User: The target is the bacterial UPF0235 protein Ga0061068_102145.

Target sequence: MNEASPIRLEPEAVVVRLHVQPGAKRSQWAGRHGEAMKLRVAAPAVDGKANEALVRFLAEFCGVPRAAIAIVQGETGRAKRVRIATSDPQAVAARLETLL

Starting nanobody, numbered sequentially rather than by an antibody scheme: EVQLVESGGGLVQPGGSLRLSCAASGFKGFGGLMSWVRQAPGKGLEWVATILSSGRSTYYVDSVKGRFTISRDNAKKSLYLQMNSLRAEDTAVYYCARLIVDRNSFNLGGKKFHRGQGTLVTVSS

Predicted complex (target, then binder):
């Protein structure tokens, strides 16, 4: 029986399912929200600002440039699919898995 | 600490099959992402296959895709590599590996990982 995973490996990327909670005092991981990883962001729930905070936080956490991060689904909603381009997808995935 | 013991290597003819196993023990157990890495004679380490903690998400280097299957049994703390349609270029020492990741800092340099002593796979006529 396969369990649902918020993290998927690709040859040159990691794809992660997120539930983004805006309006926090600081950006931080907050465990799971269903089959997604929960991320609180220090930005208001205004179009674009929460996404910008999300990209900044993930880039820093994963050690990649901001340009490597794309919201591929759910740009306007809290449930998002985010692609993190990287030459080392195993390392990025392993770092994200420490949160689960 | 994690201790990893690989087994199942041996001599096999091209086109043959082999199943590698890895038994894990230690204080932190079998959680997290697990990989098979290999080292061919005179070459560096190559990441062959990776499987995430849930067992659902996998990655393979292109040269083995469609021929090798990684799997895990978390209850038995075991990792497997089923190798089919073996080729001479698959000859290597195969290691079960677990990446070491520090949650409080990000290391942009070389990867650190636990591995066992390895198991030798020789594909030869």
């Amino acid at each position: 029986m396969n369990e649902a995973s918020p993290i998927r490996l690709e040859p040159e990327a990691v794809v992660v399912r997120l539930h983004v909670q805006p309006g926090a005092k600081r950006s931080q991981w907050a465990g799971r929200h269903g089959e997604a990883m929960k991320l609180r962001v220090a930005a208001p729930a205004v179009d674009g600002k929460a996404n910008e905070a999300l990209v900044r936080f993930l880039a820093e956490f994963c050690g990649v440039p901001r340009a490597a991060i794309a919201i591929v689904q759910g740009e306007t909603g809290r449930a998002k699919r985010v692609r993190i381009a990287t030459s080392d997808p195993q390392a990025v995935a392993a770092r994200l898995e420490t949160l689960l | 600490e994690v201790q990893l013991v690989e087994s199942g290597g041996g001599l096999v003819q091209p086109g043959g099959s082999l199943r590698l196993s890895c038994a894990a023990s230690g204080f932190k157990g079998f959680g997290g992402l697990m990989s098979w890495v290999r080292q061919a004679p005179g070459k560096g380490l190559e990441w062959v296959a990776t499987i995430l903690s849930s067992g659902r998400s996998t990655y393979y280097v292109d040269s083995v895709k469609g021929r090798f299957t990684i799997s895990r049994d978390n209850a038995k703390k075991s990792l497997y590599l089923q190798m089919n349609s073996l080729r001479a270029e698959d000859t290597a020492v195969y290691y079960c590996a677990r990446l070491i990741v520090d949650r409080n800092s990000f290391n942009l340099g070389g990867k650190k990982f636990h591995r066992g002593q390895g198991t030798l796979v020789t594909v030869s006529s």

Advisor: All structures and binding effects discussed here are computed predictions, not measurements.

User: What does Leu52→Lys + Ser54→Thr do to the binder?

Advisor: The candidate is predicted to bind far worse than the start. In CDR2, Leu52 rests against target Ile7, Leu9 and Glu97, while Ser54 only grazes target Glu3 and Ser5. No reliable pose emerges afterward. Lysine's charge probably suits that largely nonpolar patch poorly, though the replacements are not tested separately.

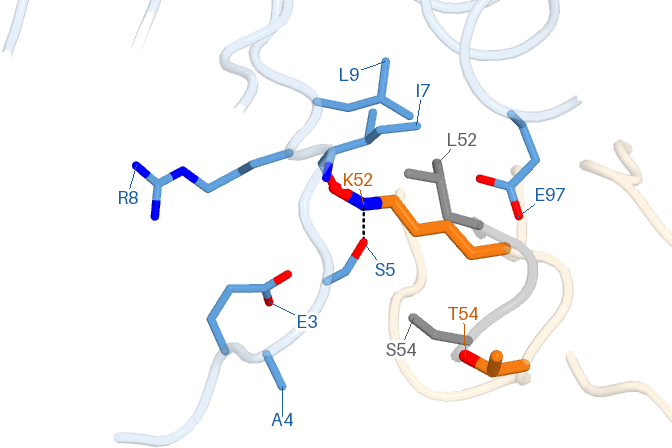
Leu52→Lys + Ser54→Thr near target Ser5, Ile7, Leu9 and Glu97, with old side chains gray, new ones orange and target residues blue. These views use one predicted model apiece and draw its polar contacts as dashes; only those that persist from model to model count as bonds in the text.

User: And Arg103→Lys?

Advisor: It scores about level with the start, which remains the working design. Neither side chain holds a steady target contact from this CDR3 position, so exchanging one positive residue for another seems to matter little.

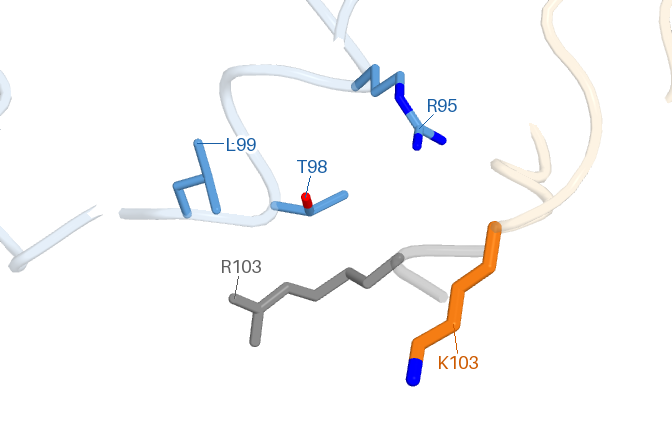
Arg103→Lys, shown with target Arg95, Thr98 and Leu99.

User: How does Thr50→Ser + Leu99→Glu fare?

Advisor: It is far less likely to bind, by the model. Binder Thr50 in CDR2 lies against target Leu9 and Gln90, and binder Leu99 in CDR3 against target Ala91. The candidate cannot be placed with confidence. Losing threonine's methyl group, bringing a charge beside alanine, or both could be responsible.

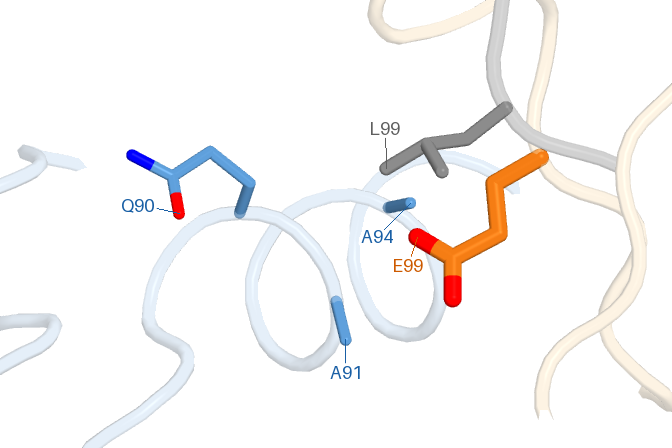
The binder's Leu99→Glu beside target Gln90, Ala91 and Ala94.

User: What about Leu52→Val + Ser57→Tyr?

Advisor: This scores far below the working design, and its pose is uncertain. Valine may be too short to reach target Ile7 and Leu9 as leucine does. Ser57 hydrogen-bonds to the backbone of target Leu9, where a bulky tyrosine may not fit.

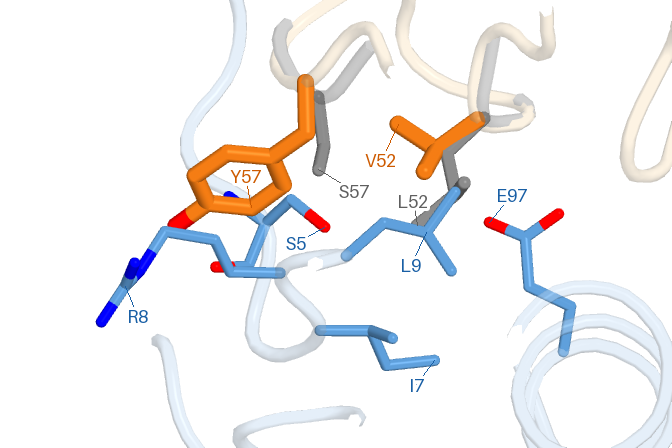
Leu52→Val + Ser57→Tyr laid onto the earlier pose, with target Ile7, Arg8, Leu9 and Glu97.

User: And Leu33→Phe?

Advisor: Predicted binding is far worse. Leu33 in CDR1 sits against target Ala93 and Ala94, and its backbone hydrogen-bonds to target Glu97. Phenylalanine yields no dependable pose, suggesting that this helix surface needs leucine's shape as well as its nonpolar character.

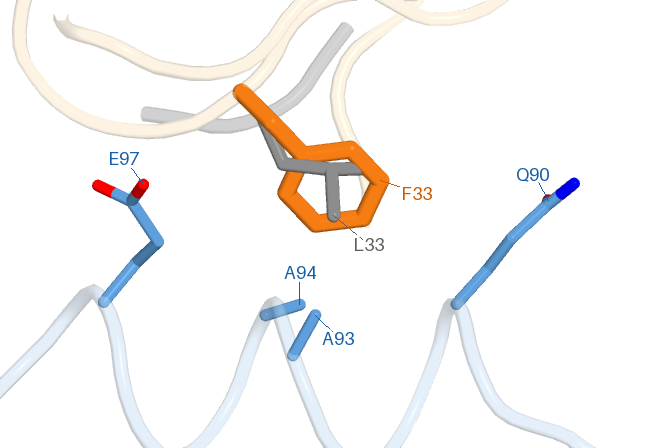
Leu33→Phe beside target Gln90, Ala93, Ala94 and Glu97.

User: What happens with Ser53→Ile + Gly55→Tyr?

Advisor: By the model, binding becomes far less likely. Ser53 hydrogen-bonds to target Glu97 through both backbone and side chain, whereas Gly55 has no lasting contact. Isoleucine lacks the hydroxyl, and replacing glycine may strain CDR2, but without a trustworthy pose both explanations are inferences.

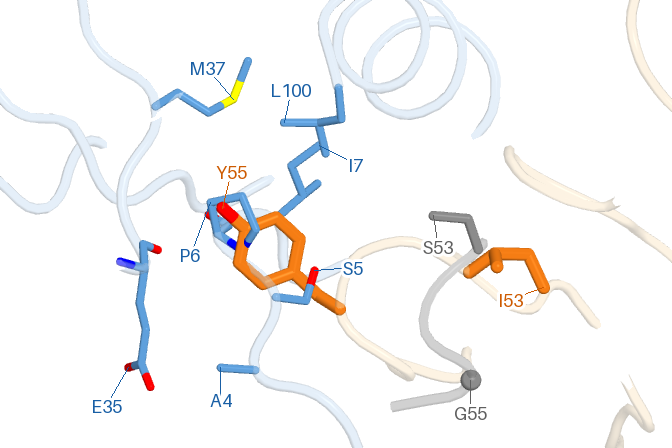
Ser53→Ile + Gly55→Tyr laid onto the earlier pose, with target Ala4, Ser5, Ile7 and Leu100.

User: How about Leu99→Thr + Arg103→Leu?

Advisor: It scores below the working design, with no reliable placement. Binder Leu99 touches target Ala91, while Arg103 has no steady partner. The smaller, more polar threonine may cover that alanine less well, although the pair leaves the cause open.

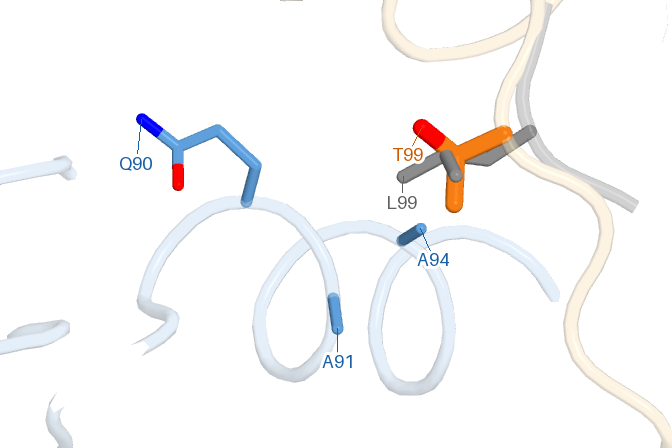
The binder's Leu99→Thr beside target Gln90, Ala91 and Ala94.

User: And Ser57→Trp + Lys111→Glu?

Advisor: This candidate is predicted to bind far worse, and its pose is unresolved. Lys111 in CDR3 forms a salt bridge with target Asp88, which glutamate would be expected to repel. Tryptophan may also crowd the spot where Ser57 bonds to the backbone of target Leu9.

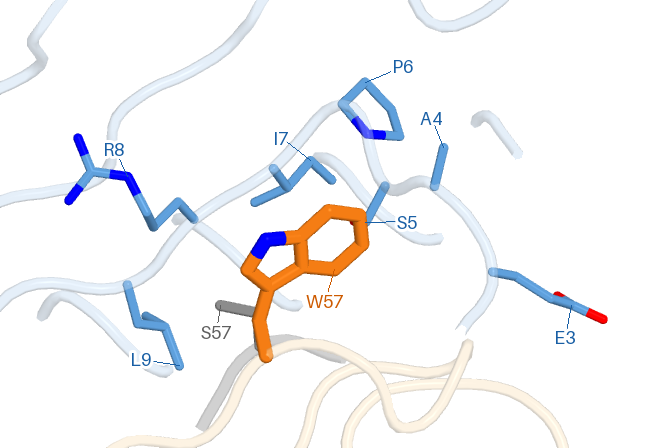
Ser57→Trp laid onto the earlier pose, with target Glu3 through Leu9.

User: What does Arg103→Leu + Phe106→Pro do?

Advisor: It is predicted to bind better and becomes the working design. Where arginine has no steady contact, Leu103 settles against target Phe61 and Thr98. Phe106 lies against target Cys62, Gly63 and Arg95, whereas proline only brushes the last two, and binder Leu108 now meets Arg95. The new nonpolar contact may help, as may a loop stiffened by proline, but neither replacement earns the credit alone.

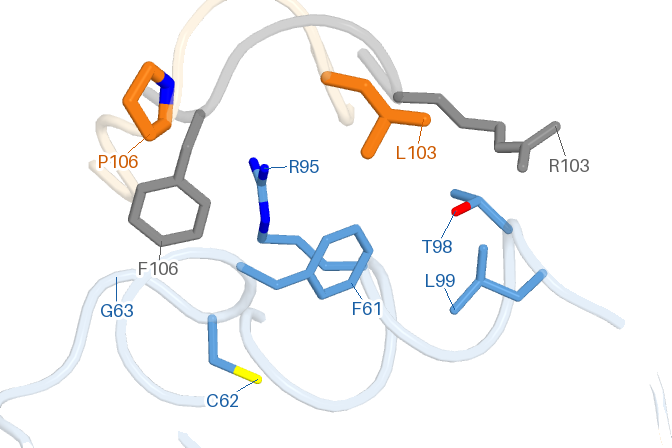
Arg103→Leu + Phe106→Pro near target Phe61, Gly63, Arg95 and Thr98.

User: What about Leu108→Pro?

Advisor: Predicted binding is about the same, so the working design keeps leucine. Proline gives up this CDR3 position's contacts with target Ala91 and Arg95. Meanwhile binder Leu103 reaches Arg95 and Thr50 hydrogen-bonds to target Gln90, which may offset the loss.

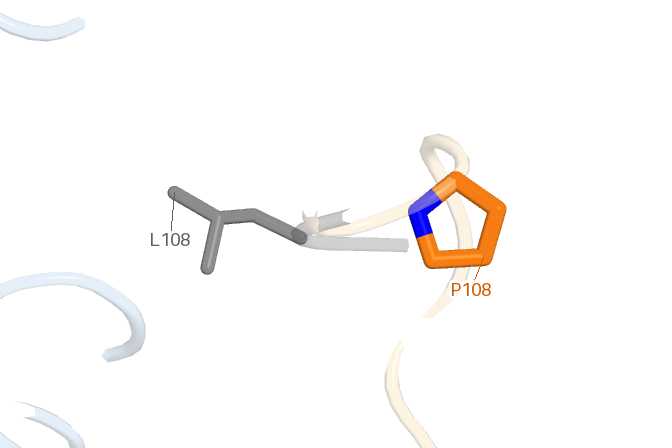
Leu108→Pro with the old binder laid onto the new pose and no target residue close enough to draw.

User: And Ser54→Asp?

Advisor: This scores above the working design and is carried forward. Both side chains merely skim target Ser5. Nearby, Thr50 trades its packing against target Leu9 and Gln90 for a hydrogen bond to Gln90, and binder Tyr59 takes over from Ser57 in bonding to the Leu9 backbone. These exchanges do not clearly explain the gain.

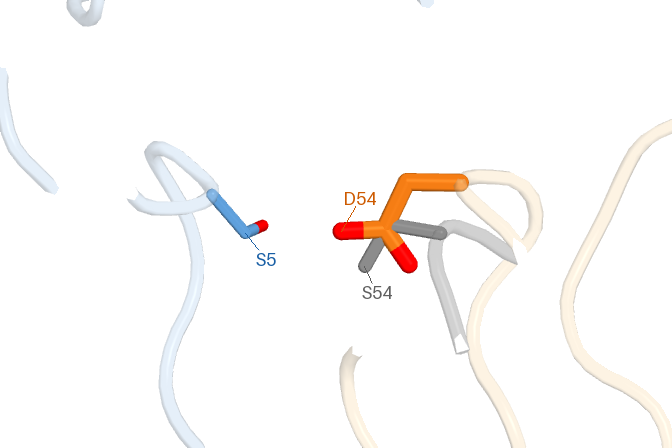
Ser54→Asp beside target Ser5.

User: How does Thr50→Asn + Val101→Tyr fare?

Advisor: It is far less likely to bind, by the model. Asn50 touches target Leu9 but lacks threonine's hydrogen bond to target Gln90. In CDR3, Val101 fits against target Ala94, Arg95 and Thr98; tyrosine keeps the first two and exchanges Thr98 for Ala91. The ring may be too large for valine's place on the helix, though either replacement could cause the drop.

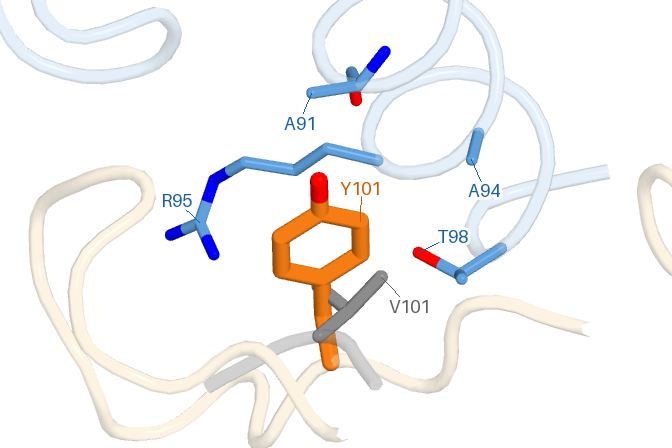
Val101→Tyr beside target Ala91, Ala94, Arg95 and Thr98.

User: What happens with Leu52→Tyr?

Advisor: The candidate scores far below the working design. Tyrosine keeps contact with target Ile7 and Leu9, hydrogen-bonds to their backbones and reaches target Ser5. However, it leaves target Glu97, and binder Tyr59 loses its bond to Leu9. Added hydrogen bonds apparently cannot replace leucine's fit between strand and helix.

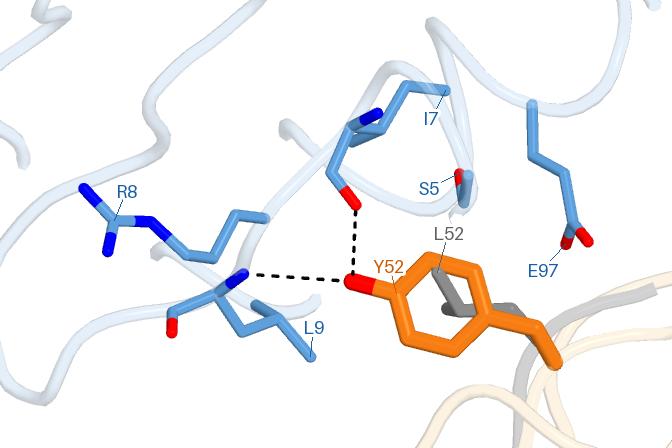
Leu52→Tyr among target Ser5, Ile7, Leu9 and Glu97.

User: And Arg56→Ser?

Advisor: It is predicted to bind worse. Arg56 in CDR2 hydrogen-bonds to the backbone of target Glu3, while serine only grazes target Ser5, Ile7 and Arg8. Neighboring contacts shift, and framework Trp47 loses touch with target Gln90. Arginine's reach probably helps hold the target's N-terminal loop.

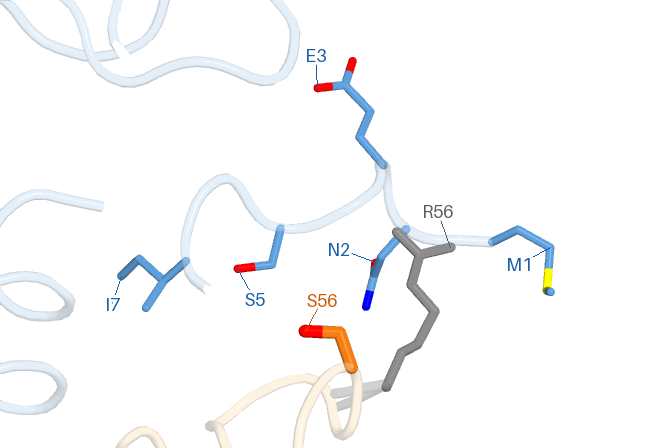
Arg56→Ser near target Asn2, Glu3, Ser5 and Ile7.

User: What about Ser53→Arg?

Advisor: The model makes binding far less likely. Arginine keeps the backbone hydrogen bond to target Glu97 and reaches the backbone of target Leu100, but serine's side-chain bond to Glu97 disappears, with no salt bridge in its place. Binder Val101 and Leu103 also lose target Thr98 and Phe61, respectively. A small hydroxyl seems to suit this site better than an opposite charge.

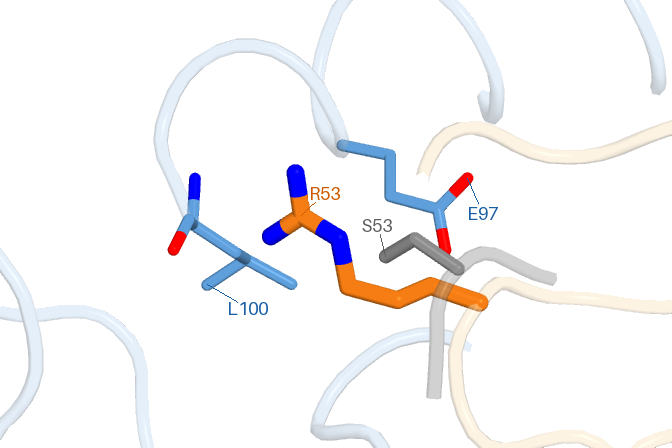
Ser53→Arg beside target Glu97 and Leu100.

User: How about Leu33→Lys + Arg56→Trp?

Advisor: This scores far below the working design and has no credible pose. Lysine would put a charge where Leu33 covers target Ala93 and Ala94, and tryptophan would probably forfeit arginine's bond to the backbone of target Glu3. Either could hurt.

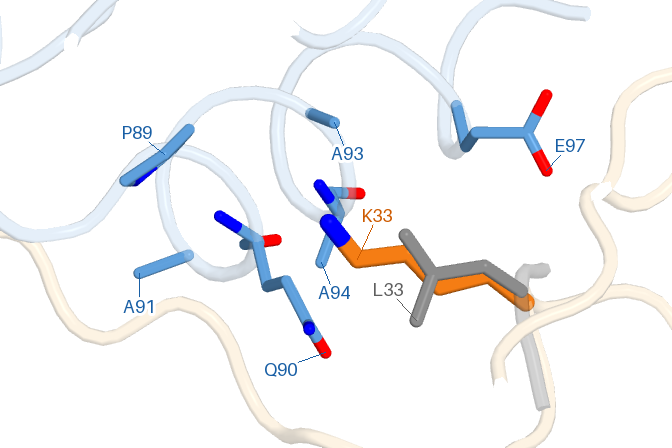
Leu33→Lys laid onto the earlier pose, with target Gln90, Ala93, Ala94 and Glu97.

User: And Arg56→Ser + Leu108→Pro?

Advisor: Predicted binding is worse. Position 56 again loses its hydrogen bond to target Glu3, and proline drops the contact that Leu108 makes here with target Gly63. Since Arg56→Ser alone also falls short, it is the likelier cause.

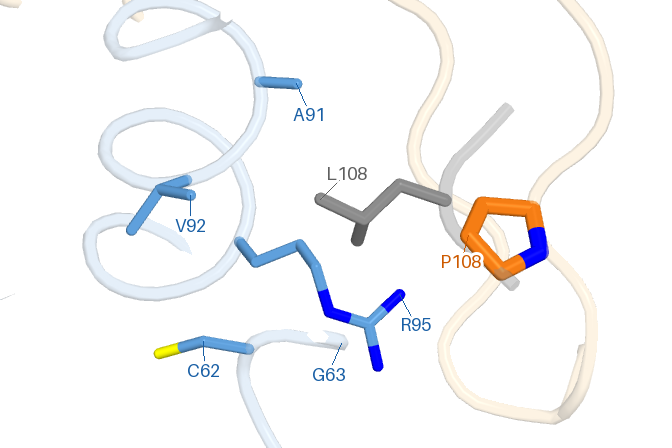
Leu108→Pro, shown with target Gly63, Ala91 and Arg95.

User: What does Tyr59→Asn + Leu108→Pro do?

Advisor: It is more likely to bind, by the model, and both replacements enter the working design. In CDR2, Asn59 still touches target Leu9 and adds hydrogen bonds to target Gln90 and the backbone of target Glu10. Tyrosine's bond to the Leu9 backbone passes back to binder Ser57, and Thr50 rests against Gln90 instead of bonding to it. Pro108 leaves target Gly63 and only brushes target Arg95. Because Leu108→Pro alone is neutral in an earlier candidate, the gain probably comes from the compact amide linking the target's strand and helix.

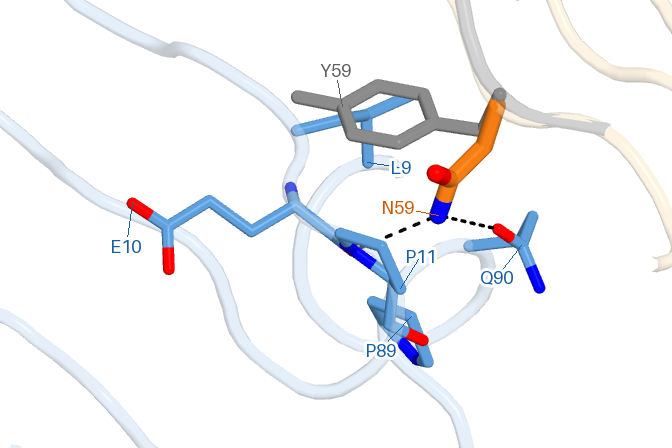
Tyr59→Asn near target Leu9, Glu10 and Gln90, with the old binder laid onto the new pose.

User: And Thr50→Ser + Asp54→Leu?

Advisor: It scores below the working design. Serine hardly reaches target Leu9 and Gln90, which threonine lies against. In the working design, Asp54 hydrogen-bonds to the backbone of target Ser5; leucine stays in contact but can bond only through its own backbone. Binder Leu33 also loses target Ala93. Looser packing and the lost polar side chain may both contribute.

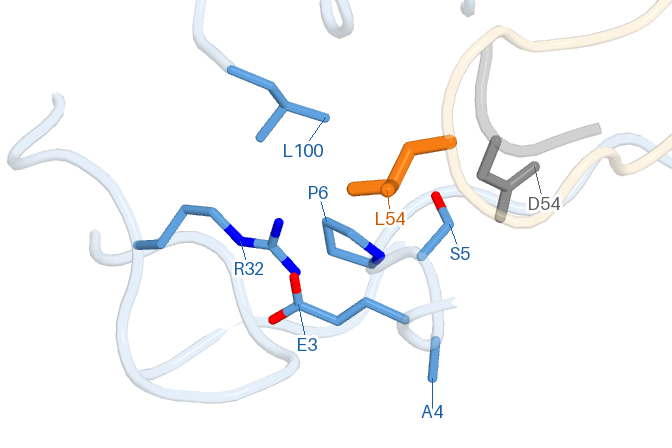
Asp54→Leu near target Glu3, Ala4, Ser5 and Pro6.

User: Which design ranks highest overall?

Advisor: The one carrying Ser54→Asp + Tyr59→Asn + Arg103→Leu + Phe106→Pro + Leu108→Pro. It is predicted to bind far better than the start, with a confidently modelled interface.

Its sequence: EVQLVESGGGLVQPGGSLRLSCAASGFKGFGGLMSWVRQAPGKGLEWVATILSDGRSTNYVDSVKGRFTISRDNAKKSLYLQMNSLRAEDTAVYYCARLIVDLNSPNPGGKKFHRGQGTLVTVSS

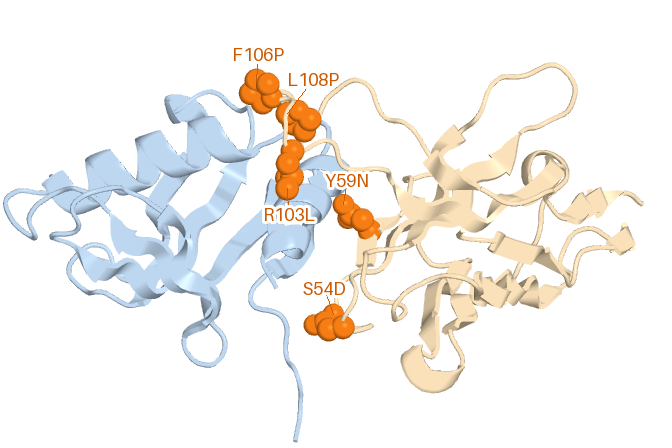
The whole final complex, with the target pale blue, the binder pale orange and side chains that differ from the start as orange spheres.

User: What does this target want from a binder?

Advisor: The predictions favor moderately sized aliphatic side chains at the center: Leu33 on target Ala93 and Ala94, Leu52 on target Ile7 and Leu9, and, on evidence from paired replacements only, Leu99 and Val101 along the target helix from Ala91 to Thr98.

Around them, they favor compact polar residues: Ser53 for target Glu97, Asp54 for target Ser5, Ser57 for the backbone of target Leu9, and Thr50 and Asn59 at target Gln90. Longer side chains appear useful at the edges, with Arg56 at the target's N-terminal loop and Lys111 opposite target Asp88. Leu103, against target Phe61, is favored together with Pro106, while position 108 tolerates leucine or proline.

The clearest things to avoid are aromatic rings at binder positions 33 and 52, arginine at 53 and serine at 56. Paired replacements also caution against charges at 33, 52 or 99, bulky rings at 57 or 101, and a negative charge at 111.